Side-chain edits in a nanobody against a Lautropia BamE domain protein

The target is an outer membrane protein assembly factor BamE domain-containing protein from Lautropia, and the sequence shown may be one domain of it. Its site comprises a strand with both acidic and hydrophobic side chains, adjoining loops and a nearby helix.

Target sequence: MKSAKPSNTVSSQAFAPRSWRHRAWALLLAITPLGAACDFIAQKDLTPGQSTEADVRRWMGQPEMIWEESDGSRTLEYPRGPMGKETYFVTIGADGRYRRIEQVLTEENFRKVQPGMTRDQVRQILGKPGEISRFKRQNEEVWGWRYLEATQRTMFFYAHFDQDTGLLKRTDQMQDWKTSKH

The binder is a 126-residue nanobody, numbered sequentially along the chain rather than by an antibody scheme.

Starting design: EVQLVESGGGLVQPGGSLRLSCAASGRTSSINDMAWFRQAPGQEREFVAGINLRFGSTLYADSVRGRFTNSRDNSKNTLYLQMNSLRAEDTAVYYCAAKDSVIVLREPKPSKFDYWGQGTLVTVSS

In silico complex, binder last:
Amino acid sequence: MKSAKPSNTVSSQAFAPRSWRHRAWALLLAITPLGAACDFIAQKDLTPGQSTEADVRRWMGQPEMIWEESDGSRTLEYPRGPMGKETYFVTIGADGRYRRIEQVLTEENFRKVQPGMTRDQVRQILGKPGEISRFKRQNEEVWGWRYLEATQRTMFFYAHFDQDTGLLKRTDQMQDWKTSKH
Amino acid sequence: EVQLVESGGGLVQPGGSLRLSCAASGRTSSINDMAWFRQAPGQEREFVAGINLRFGSTLYADSVRGRFTNSRDNSKNTLYLQMNSLRAEDTAVYYCAAKDSVIVLREPKPSKFDYWGQGTLVTVSS
Repeated sequence: MKSAKPSNTVSSQAFAPRSWRHRAWALLLAITPLGAACDFIAQKDLTPGQSTEADVRRWMGQPEMIWEESDGSRTLEYPRGPMGKETYFVTIGADGRYRRIEQVLTEENFRKVQPGMTRDQVRQILGKPGEISRFKRQNEEVWGWRYLEATQRTMFFYAHFDQDTGLLKRTDQMQDWKTSKH
Repeated sequence: EVQLVESGGGLVQPGGSLRLSCAASGRTSSINDMAWFRQAPGQEREFVAGINLRFGSTLYADSVRGRFTNSRDNSKNTLYLQMNSLRAEDTAVYYCAAKDSVIVLREPKPSKFDYWGQGTLVTVSS
């Protein structure tokens, strides 16, 4: 038997209706699900207002960071870079219940990133970068996010911070050289 | 138990610099977040700067952004606050605080912190 799903999911108890116990085997897969397919399945199996933070962690793994908002709700950060092209923010209400999942690497959010922002302010918009590079000559720390634009083209968004002040100087967007046509 | 001891306060002229230290001792392995708060006469204690030790994120109050920098020496369990371009309105008693929770607070409030130092006075006067 193959697991019936191509995604590598941690089995949740909400996934109970399976008919397969009559012949053999339950290689209970200790699956470490990280990737777009696992994230897609988690979105289908999470019910707003009912699922808990524990359910979110079961499906999506450990968050890379957790913020508490002023209203007592929490945001769980799930970056999938540098290999993936997504970063998800999951909102848990003050009542401990799942509210929504959002992909944050979008043109709308890139436009919110402005000179003068701190590293923390940029992370609150785009999440953890997939890559950090430091350039001594320019005295810069550059954060990079790999993302997929609407036309399925792979792109990079870069945020250039002054290394001493930690304040954003400028941003760039560039096509992945592998997908460039000359 | 966790003890926090601040040092490095003093009198400084406007435009000057000062570095504060907060030494943590005791059961410090439980600490996941450390922060500086300050209290000016007649004012409530306000957040200045924080660092989350689990996630490495830093947060600064808008009033100090770009002028103050947190740093940490993991080998000594010491948090530093480098204060540059000091102004008269920076005059306050500065407190080190720590919490067990790993959660990064977008609006850090004193009530969310488990351990406190006794404070060190910073006076910025011409």

Every structure and outcome here is computed, and none has been measured. Each candidate is made from the best design so far and compared with it. All edits are in the binder.

How does the starting design respond to p.Thr58Leu/p.Pro108Phe?

Result: The candidate ranks far lower, and its pose cannot be modelled with confidence. Binder Thr58 in CDR2 only grazed target Asp120, and Pro108 in CDR3 had no stable contact. Such sparse contacts do not explain the drop, though either edit could disturb the shape of its loop.

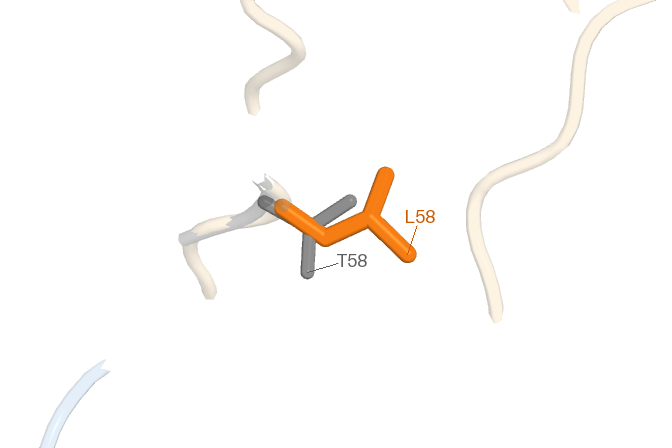
Close-up of p.Thr58Leu laid onto the earlier pose, with no target residue near enough to draw; in the close-ups, old side chains are gray, new ones orange and target residues blue. Each close-up shows one of several predicted models, with close polar atoms joined by dashes; only those that persist from model to model count as bonds in the text.

What follows from p.Glu107Asp/p.Lys112Arg, both in CDR3?

Result: Predicted affinity decreases, and the pose becomes uncertain. Binder Glu107 rested against target Ser70, while Lys112 formed a salt bridge with target Glu68. Both edits preserve charge, so a change in reach or shape may be responsible.

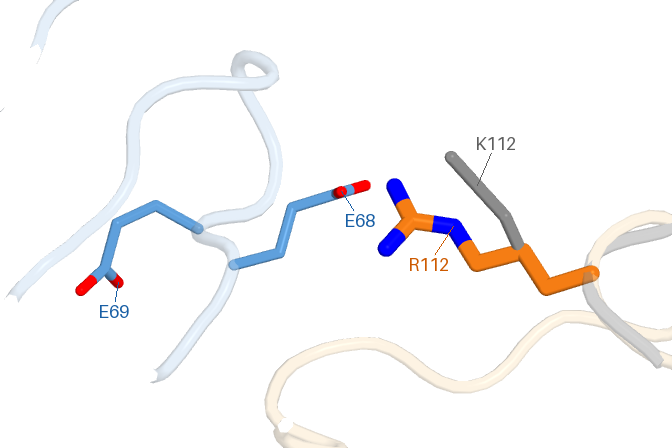
The p.Lys112Arg edit laid onto the earlier pose, with target Glu68 and Glu69.

How does p.Phe55Tyr/p.Leu105Ile compare?

Result: It ranks lower, with no reliable pose. Binder Phe55 in CDR2 lay against target Glu64 and Met65, and Leu105 in CDR3 against target Glu68. An added hydroxyl or a branch nearer the backbone could upset that fit, but the pair does not separate them.

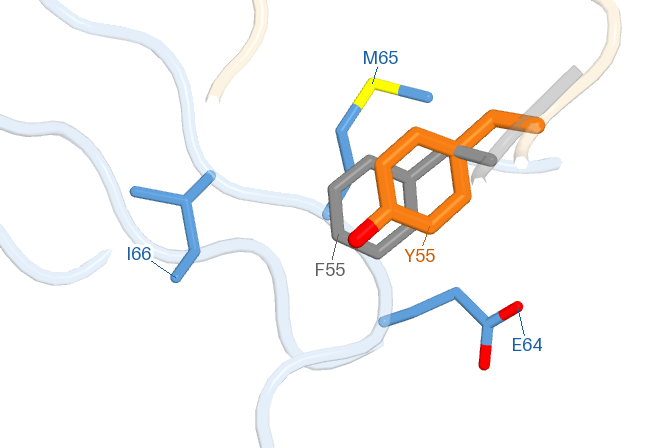
The p.Phe55Tyr edit beside target Glu64, Met65 and Ile66.

What is the effect of p.Asn32Ile/p.Glu107Asp?

Result: The pair is predicted to be damaging and leaves the pose unresolved. Binder Asn32 in CDR1 had no lasting contact, whereas Glu107 touched target Ser70. Asp107 has now appeared in two lower-ranked candidates, which casts suspicion on it without isolating it.

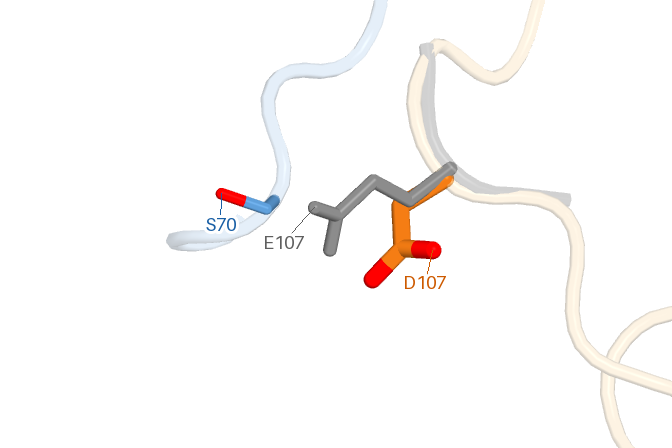
The p.Glu107Asp edit beside target Ser70.

Where does p.Thr58Val/p.Ile103Thr rank?

Result: It ranks higher and becomes the best design so far, with both edits carried forward. In CDR3, binder Ile103 lay against target Ile66, Glu68 and Arg74. Threonine gives up Arg74 but keeps the others and adds a hydrogen bond to Glu68, plausibly suiting a spot that is part hydrophobic and part acidic. Binder Val58 brushes target Asp120 as threonine did, and Ser57 loses contact with target Met65. Neither edit can take sole credit.

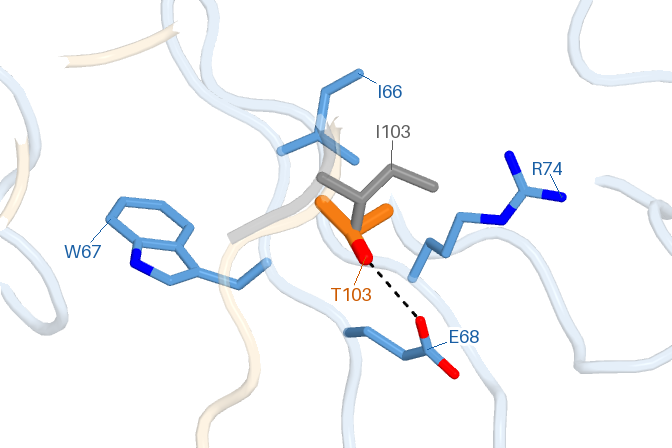
The p.Ile103Thr edit with target Ile66, Trp67, Glu68 and Arg74.

What happens with p.Val104Tyr/p.Arg106Asp in CDR3?

Result: Predicted affinity decreases sharply, and no dependable pose emerges. Binder Val104 lay against target Met65 and Trp67, with backbone hydrogen bonds to Ile66 and Glu68. Binder Arg106 also bonded to the Glu68 backbone, leaned on Trp67, formed a salt bridge with Glu69 and hydrogen-bonded to Gln124. Aspartate probably replaces attraction to the acidic strand with repulsion, and tyrosine may be too bulky for this close backbone pairing.

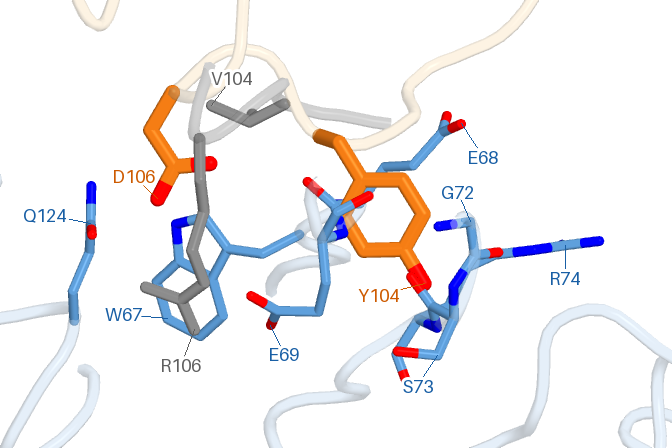
The p.Val104Tyr/p.Arg106Asp edits laid onto the earlier pose, near target Trp67, Glu68, Glu69, Arg74 and Gln124.

How does the design take p.Thr103Ile/p.Glu107Gly?

Result: The pair is predicted to be tolerated, ranking about level, and is not kept. Binder Ile103 still touches target Ile66 and Glu68 but cannot make the side-chain hydrogen bond. Gly107 only skims target Glu68 and Ser70, while binder Lys109 gains a hydrogen bond to the Ser70 backbone. Binder Phe55 loses target Glu64 and Ile66, and framework Arg65 loses target Thr118. Gains may offset losses, but Glu107 appears dispensable.

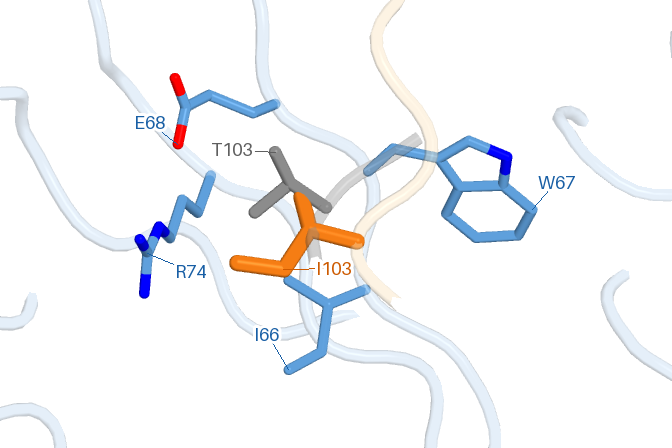
The p.Thr103Ile edit with target Ile66, Trp67, Glu68 and Arg74.

What does p.Phe55Asn/p.Thr103Tyr do?

Result: This candidate ranks far lower and has no trustworthy pose. Binder Phe55 covered target Glu64, Met65 and Ile66, where asparagine offers much less hydrophobic surface. Tyrosine may also crowd the place where binder Thr103 met target Ile66 and Glu68.

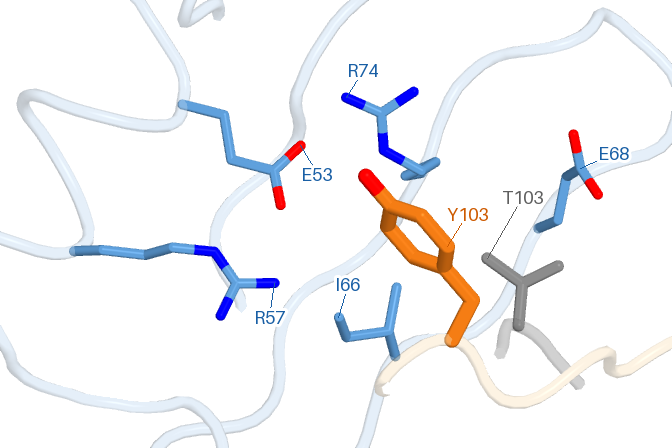
The p.Thr103Tyr edit with target Glu53, Arg57, Ile66, Glu68 and Arg74.

How does p.Asn52Arg/p.Val104Thr fare?

Result: Predicted affinity increases, and both edits enter the best design so far. Binder Asn52 in CDR2 had no consistent contact, but arginine reaches target Trp67 and forms a salt bridge with Asp120 on the helix. Thr104, similar in shape to valine, keeps target Met65, Trp67 and the backbone pairing.

The pose also shifts. Binder Arg54 meets target Met65, Phe55 trades target Glu64 and Ile66 for Arg123, and Ser57 hydrogen-bonds to target Asp120, while binder Arg65 leaves target Thr118. The new hold on the helix is a likely reason for the gain, although the edits are not separated.

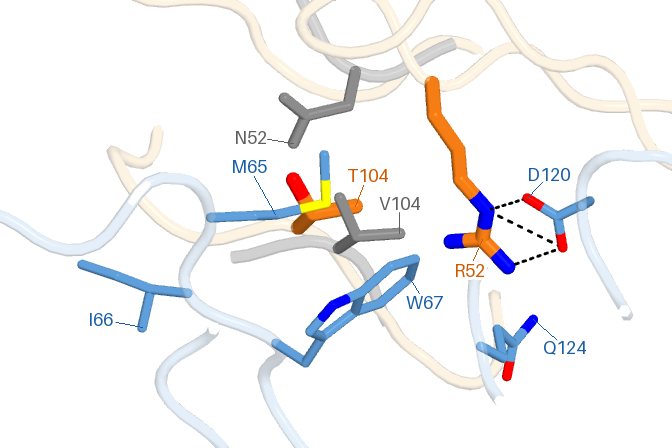
The p.Asn52Arg/p.Val104Thr edits with target Met65, Ile66, Trp67, Asp120 and Gln124.

What comes of p.Ser57Pro/p.Val58Ile in CDR2?

Result: The pair is predicted to be severely damaging. Binder Pro57 touches target Arg119 and Asp120 but loses serine's hydrogen bond, and Ile58 loses valine's faint contact with Asp120. Binder Arg54 leaves target Met65, although Arg106 gains contact with target Gln124. Proline's rigid backbone or the extra bulk at 58 may distort CDR2.

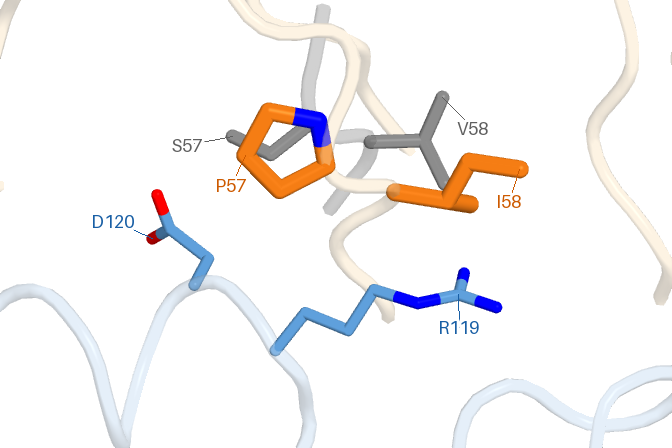
The p.Ser57Pro/p.Val58Ile edits beside target Arg119 and Asp120.

Where does p.Val102Arg/p.Pro108Phe, in CDR3, place the design?

Result: It ranks far higher, and both edits are carried into the best design so far. The contacts do not explain so large a gain. Binder Arg102 just grazes target Met65, where valine had no stable contact, and position 108 still has none. Binder Thr103 gains packing against target Glu68, but Leu105 loses its own, and Lys112 loses its salt bridge there. Binder Arg52 stops packing against target Asp120 while keeping their salt bridge.

Added positive charge near an acidic strand, or a changed loop shape, could contribute. Phe108 was also in the first candidate, so that drop may have come from Leu58 or from the different background.

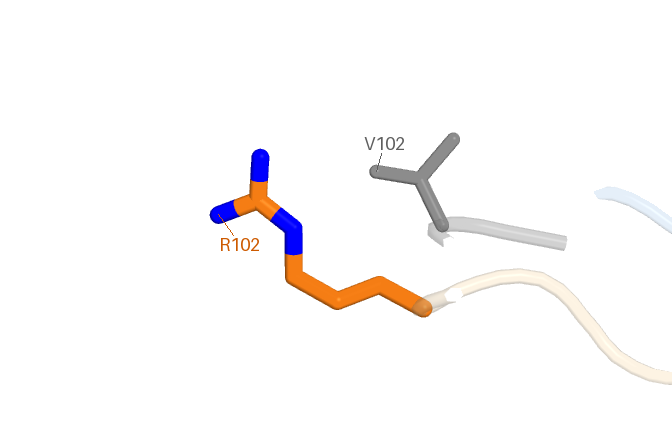
Close-up of p.Val102Arg, with no target residue near enough to draw.

What is the outcome of p.Lys99Arg/p.Thr103Ile?

Result: Predicted affinity decreases greatly. Binder Lys99 in CDR3 formed a salt bridge with target Glu68, which arginine does not reproduce. Ile103 loses the hydrogen bond to that same glutamate while adding contact with target Arg74. Binder Leu105 and Lys112 regain their Glu68 contacts, apparently without compensating. Since Ile103 was tolerated in another pairing, Arg99 or the combined loss is the likelier cause.

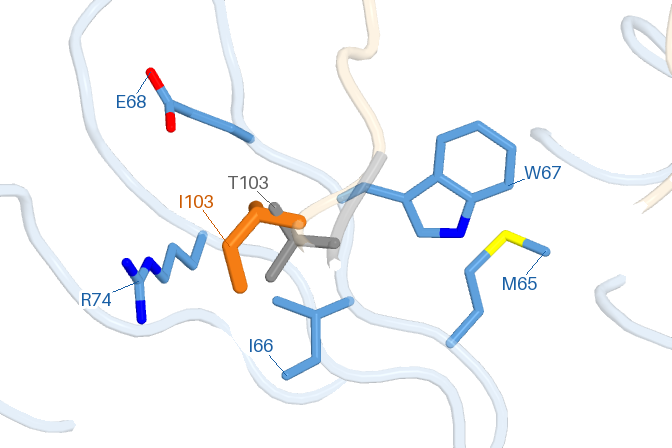
The p.Thr103Ile edit with target Met65, Ile66, Trp67, Glu68 and Arg74.

How does p.Ser57Leu/p.Lys112Glu rank?

Result: Its rank is essentially unchanged, so the best design so far stays. Binder Leu57 exchanges the hydrogen bond to target Asp120 for packing against Arg119, Arg123 and Trp143, which may be an even trade. Binder Lys112 only brushed target Ser70, and glutamate makes no lasting contact. The salt bridge from binder Lys99 to target Glu68 also disappears, so it is not indispensable.

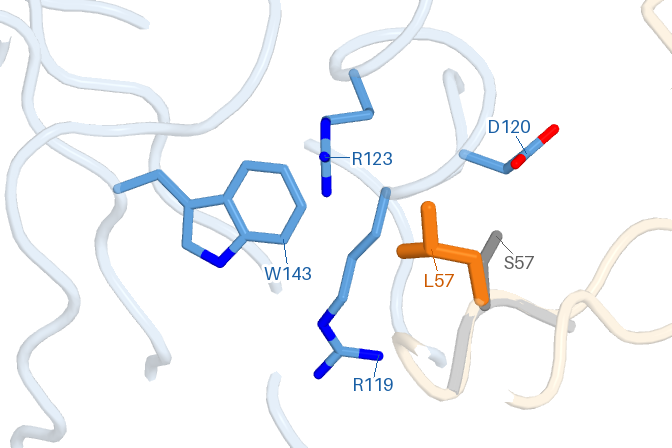
The p.Ser57Leu edit with target Arg119, Asp120, Arg123 and Trp143.

What does p.Ser101Thr/p.Thr104Ser do in CDR3?

Result: The candidate ranks lower. Binder position 101 skims target Glu68 with either side chain. Ser104 keeps the backbone pairing and target Trp67 but loses Met65, and binder Phe55 loses Trp67. Valine and threonine both reached Met65, which suggests that the methyl group missing from serine matters.

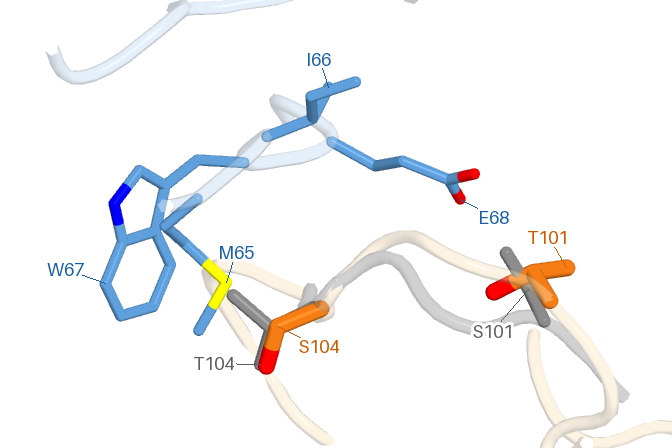
The p.Ser101Thr/p.Thr104Ser edits with target Met65, Ile66, Trp67 and Glu68.

What is predicted for p.Val58Ile/p.Leu59Pro in CDR2?

Result: Predicted affinity decreases. Binder Leu59 rested against target Asp120, which proline hardly reaches, and Ile58 again loses valine's light touch there. Every candidate with leucine or isoleucine at 58 has ranked lower, hinting at a size limit, though each carried another edit.

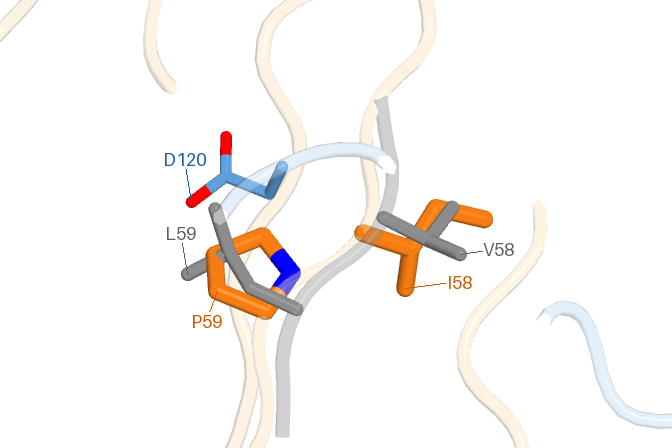
The p.Val58Ile/p.Leu59Pro edits beside target Asp120.

How does p.Leu59Lys/p.Lys112Tyr compare?

Result: It ranks far lower, and the pose is uncertain. Lysine at binder position 59 might seem a match for target Asp120, but it replaces leucine's packing and brings charge near the helix's arginines. Tyr112 adds bulk where lysine only brushed target Ser70. Without a reliable pose, both explanations remain tentative.

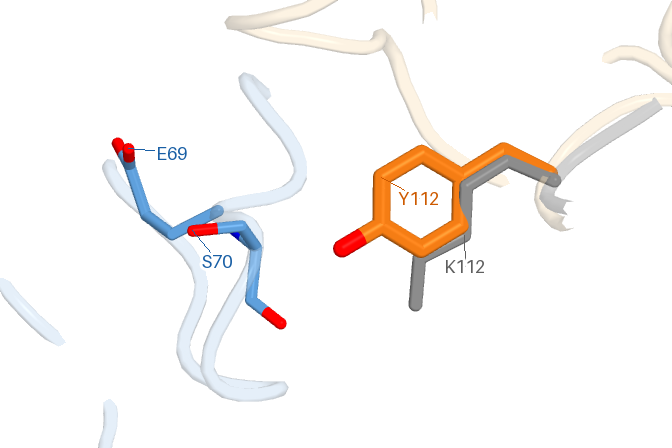
The p.Lys112Tyr edit laid onto the earlier pose, with target Glu69 and Ser70.

What happens with p.Leu105Lys/p.Lys112Arg?

Result: These edits are predicted to be strongly damaging, and no convincing pose is found. Binder Leu105 only lightly touched target Trp67 and Glu68, and Lys112 target Ser70, so lost contacts explain little. Leu105 sits between the residues that pair with the target backbone and may help shape CDR3. Extra positive charge alone does not appear sufficient.

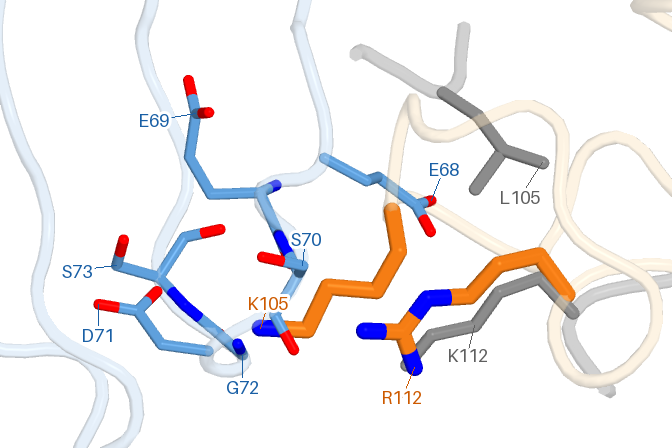
The p.Leu105Lys/p.Lys112Arg edits laid onto the earlier pose, near target Glu68, Glu69, Ser70 and Asp71.

The best design overall carries p.Asn52Arg/p.Thr58Val/p.Val102Arg/p.Ile103Thr/p.Val104Thr/p.Pro108Phe. It ranks far higher than the start, and its interface is predicted with confidence.

Final design: EVQLVESGGGLVQPGGSLRLSCAASGRTSSINDMAWFRQAPGQEREFVAGIRLRFGSVLYADSVRGRFTNSRDNSKNTLYLQMNSLRAEDTAVYYCAAKDSRTTLREFKPSKFDYWGQGTLVTVSS

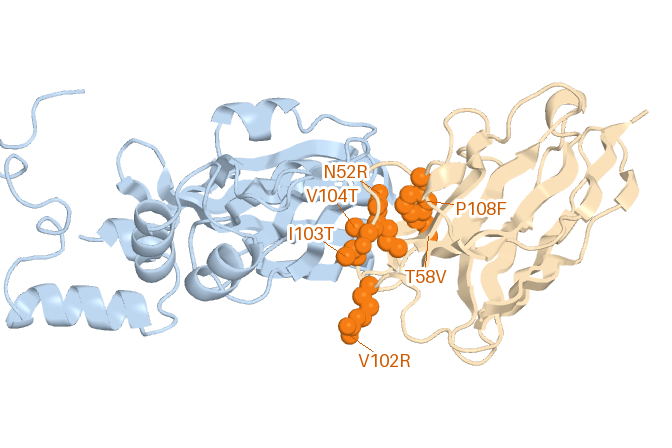
The whole final complex, with the target pale blue, the binder pale orange and side chains that differ from the start as orange spheres.

The predictions favor a binder whose CDR3 backbone, at positions 104 and 106, pairs with target Ile66 and Glu68. Position 104 suits a small branched residue such as threonine, which reaches target Met65 and Trp67. The acidic end of the strand is served by binder Arg106 at Glu69 and by Thr103 and Lys99 at Glu68. Arg102 and Phe108 are favored as a pair, for reasons the contacts leave open.

In CDR2, the predictions favor Phe55 against target Met65, Trp67 and Arg123, with binder Arg54 also on Met65, Arg52 bridging to target Asp120 and Leu59 resting against it. Binder position 57 accepts serine or leucine, and 58 appears to prefer a small residue.

With the caution that every edit was tested in a pair, the predictions argue against tyrosine at binder positions 103 and 104, serine at 104, aspartate at 106 or 107, and proline at 57 or 59. They also disfavor arginine at 99, arginine or tyrosine at 112, lysine at 59, and the replacements tried for Phe55 and Leu105.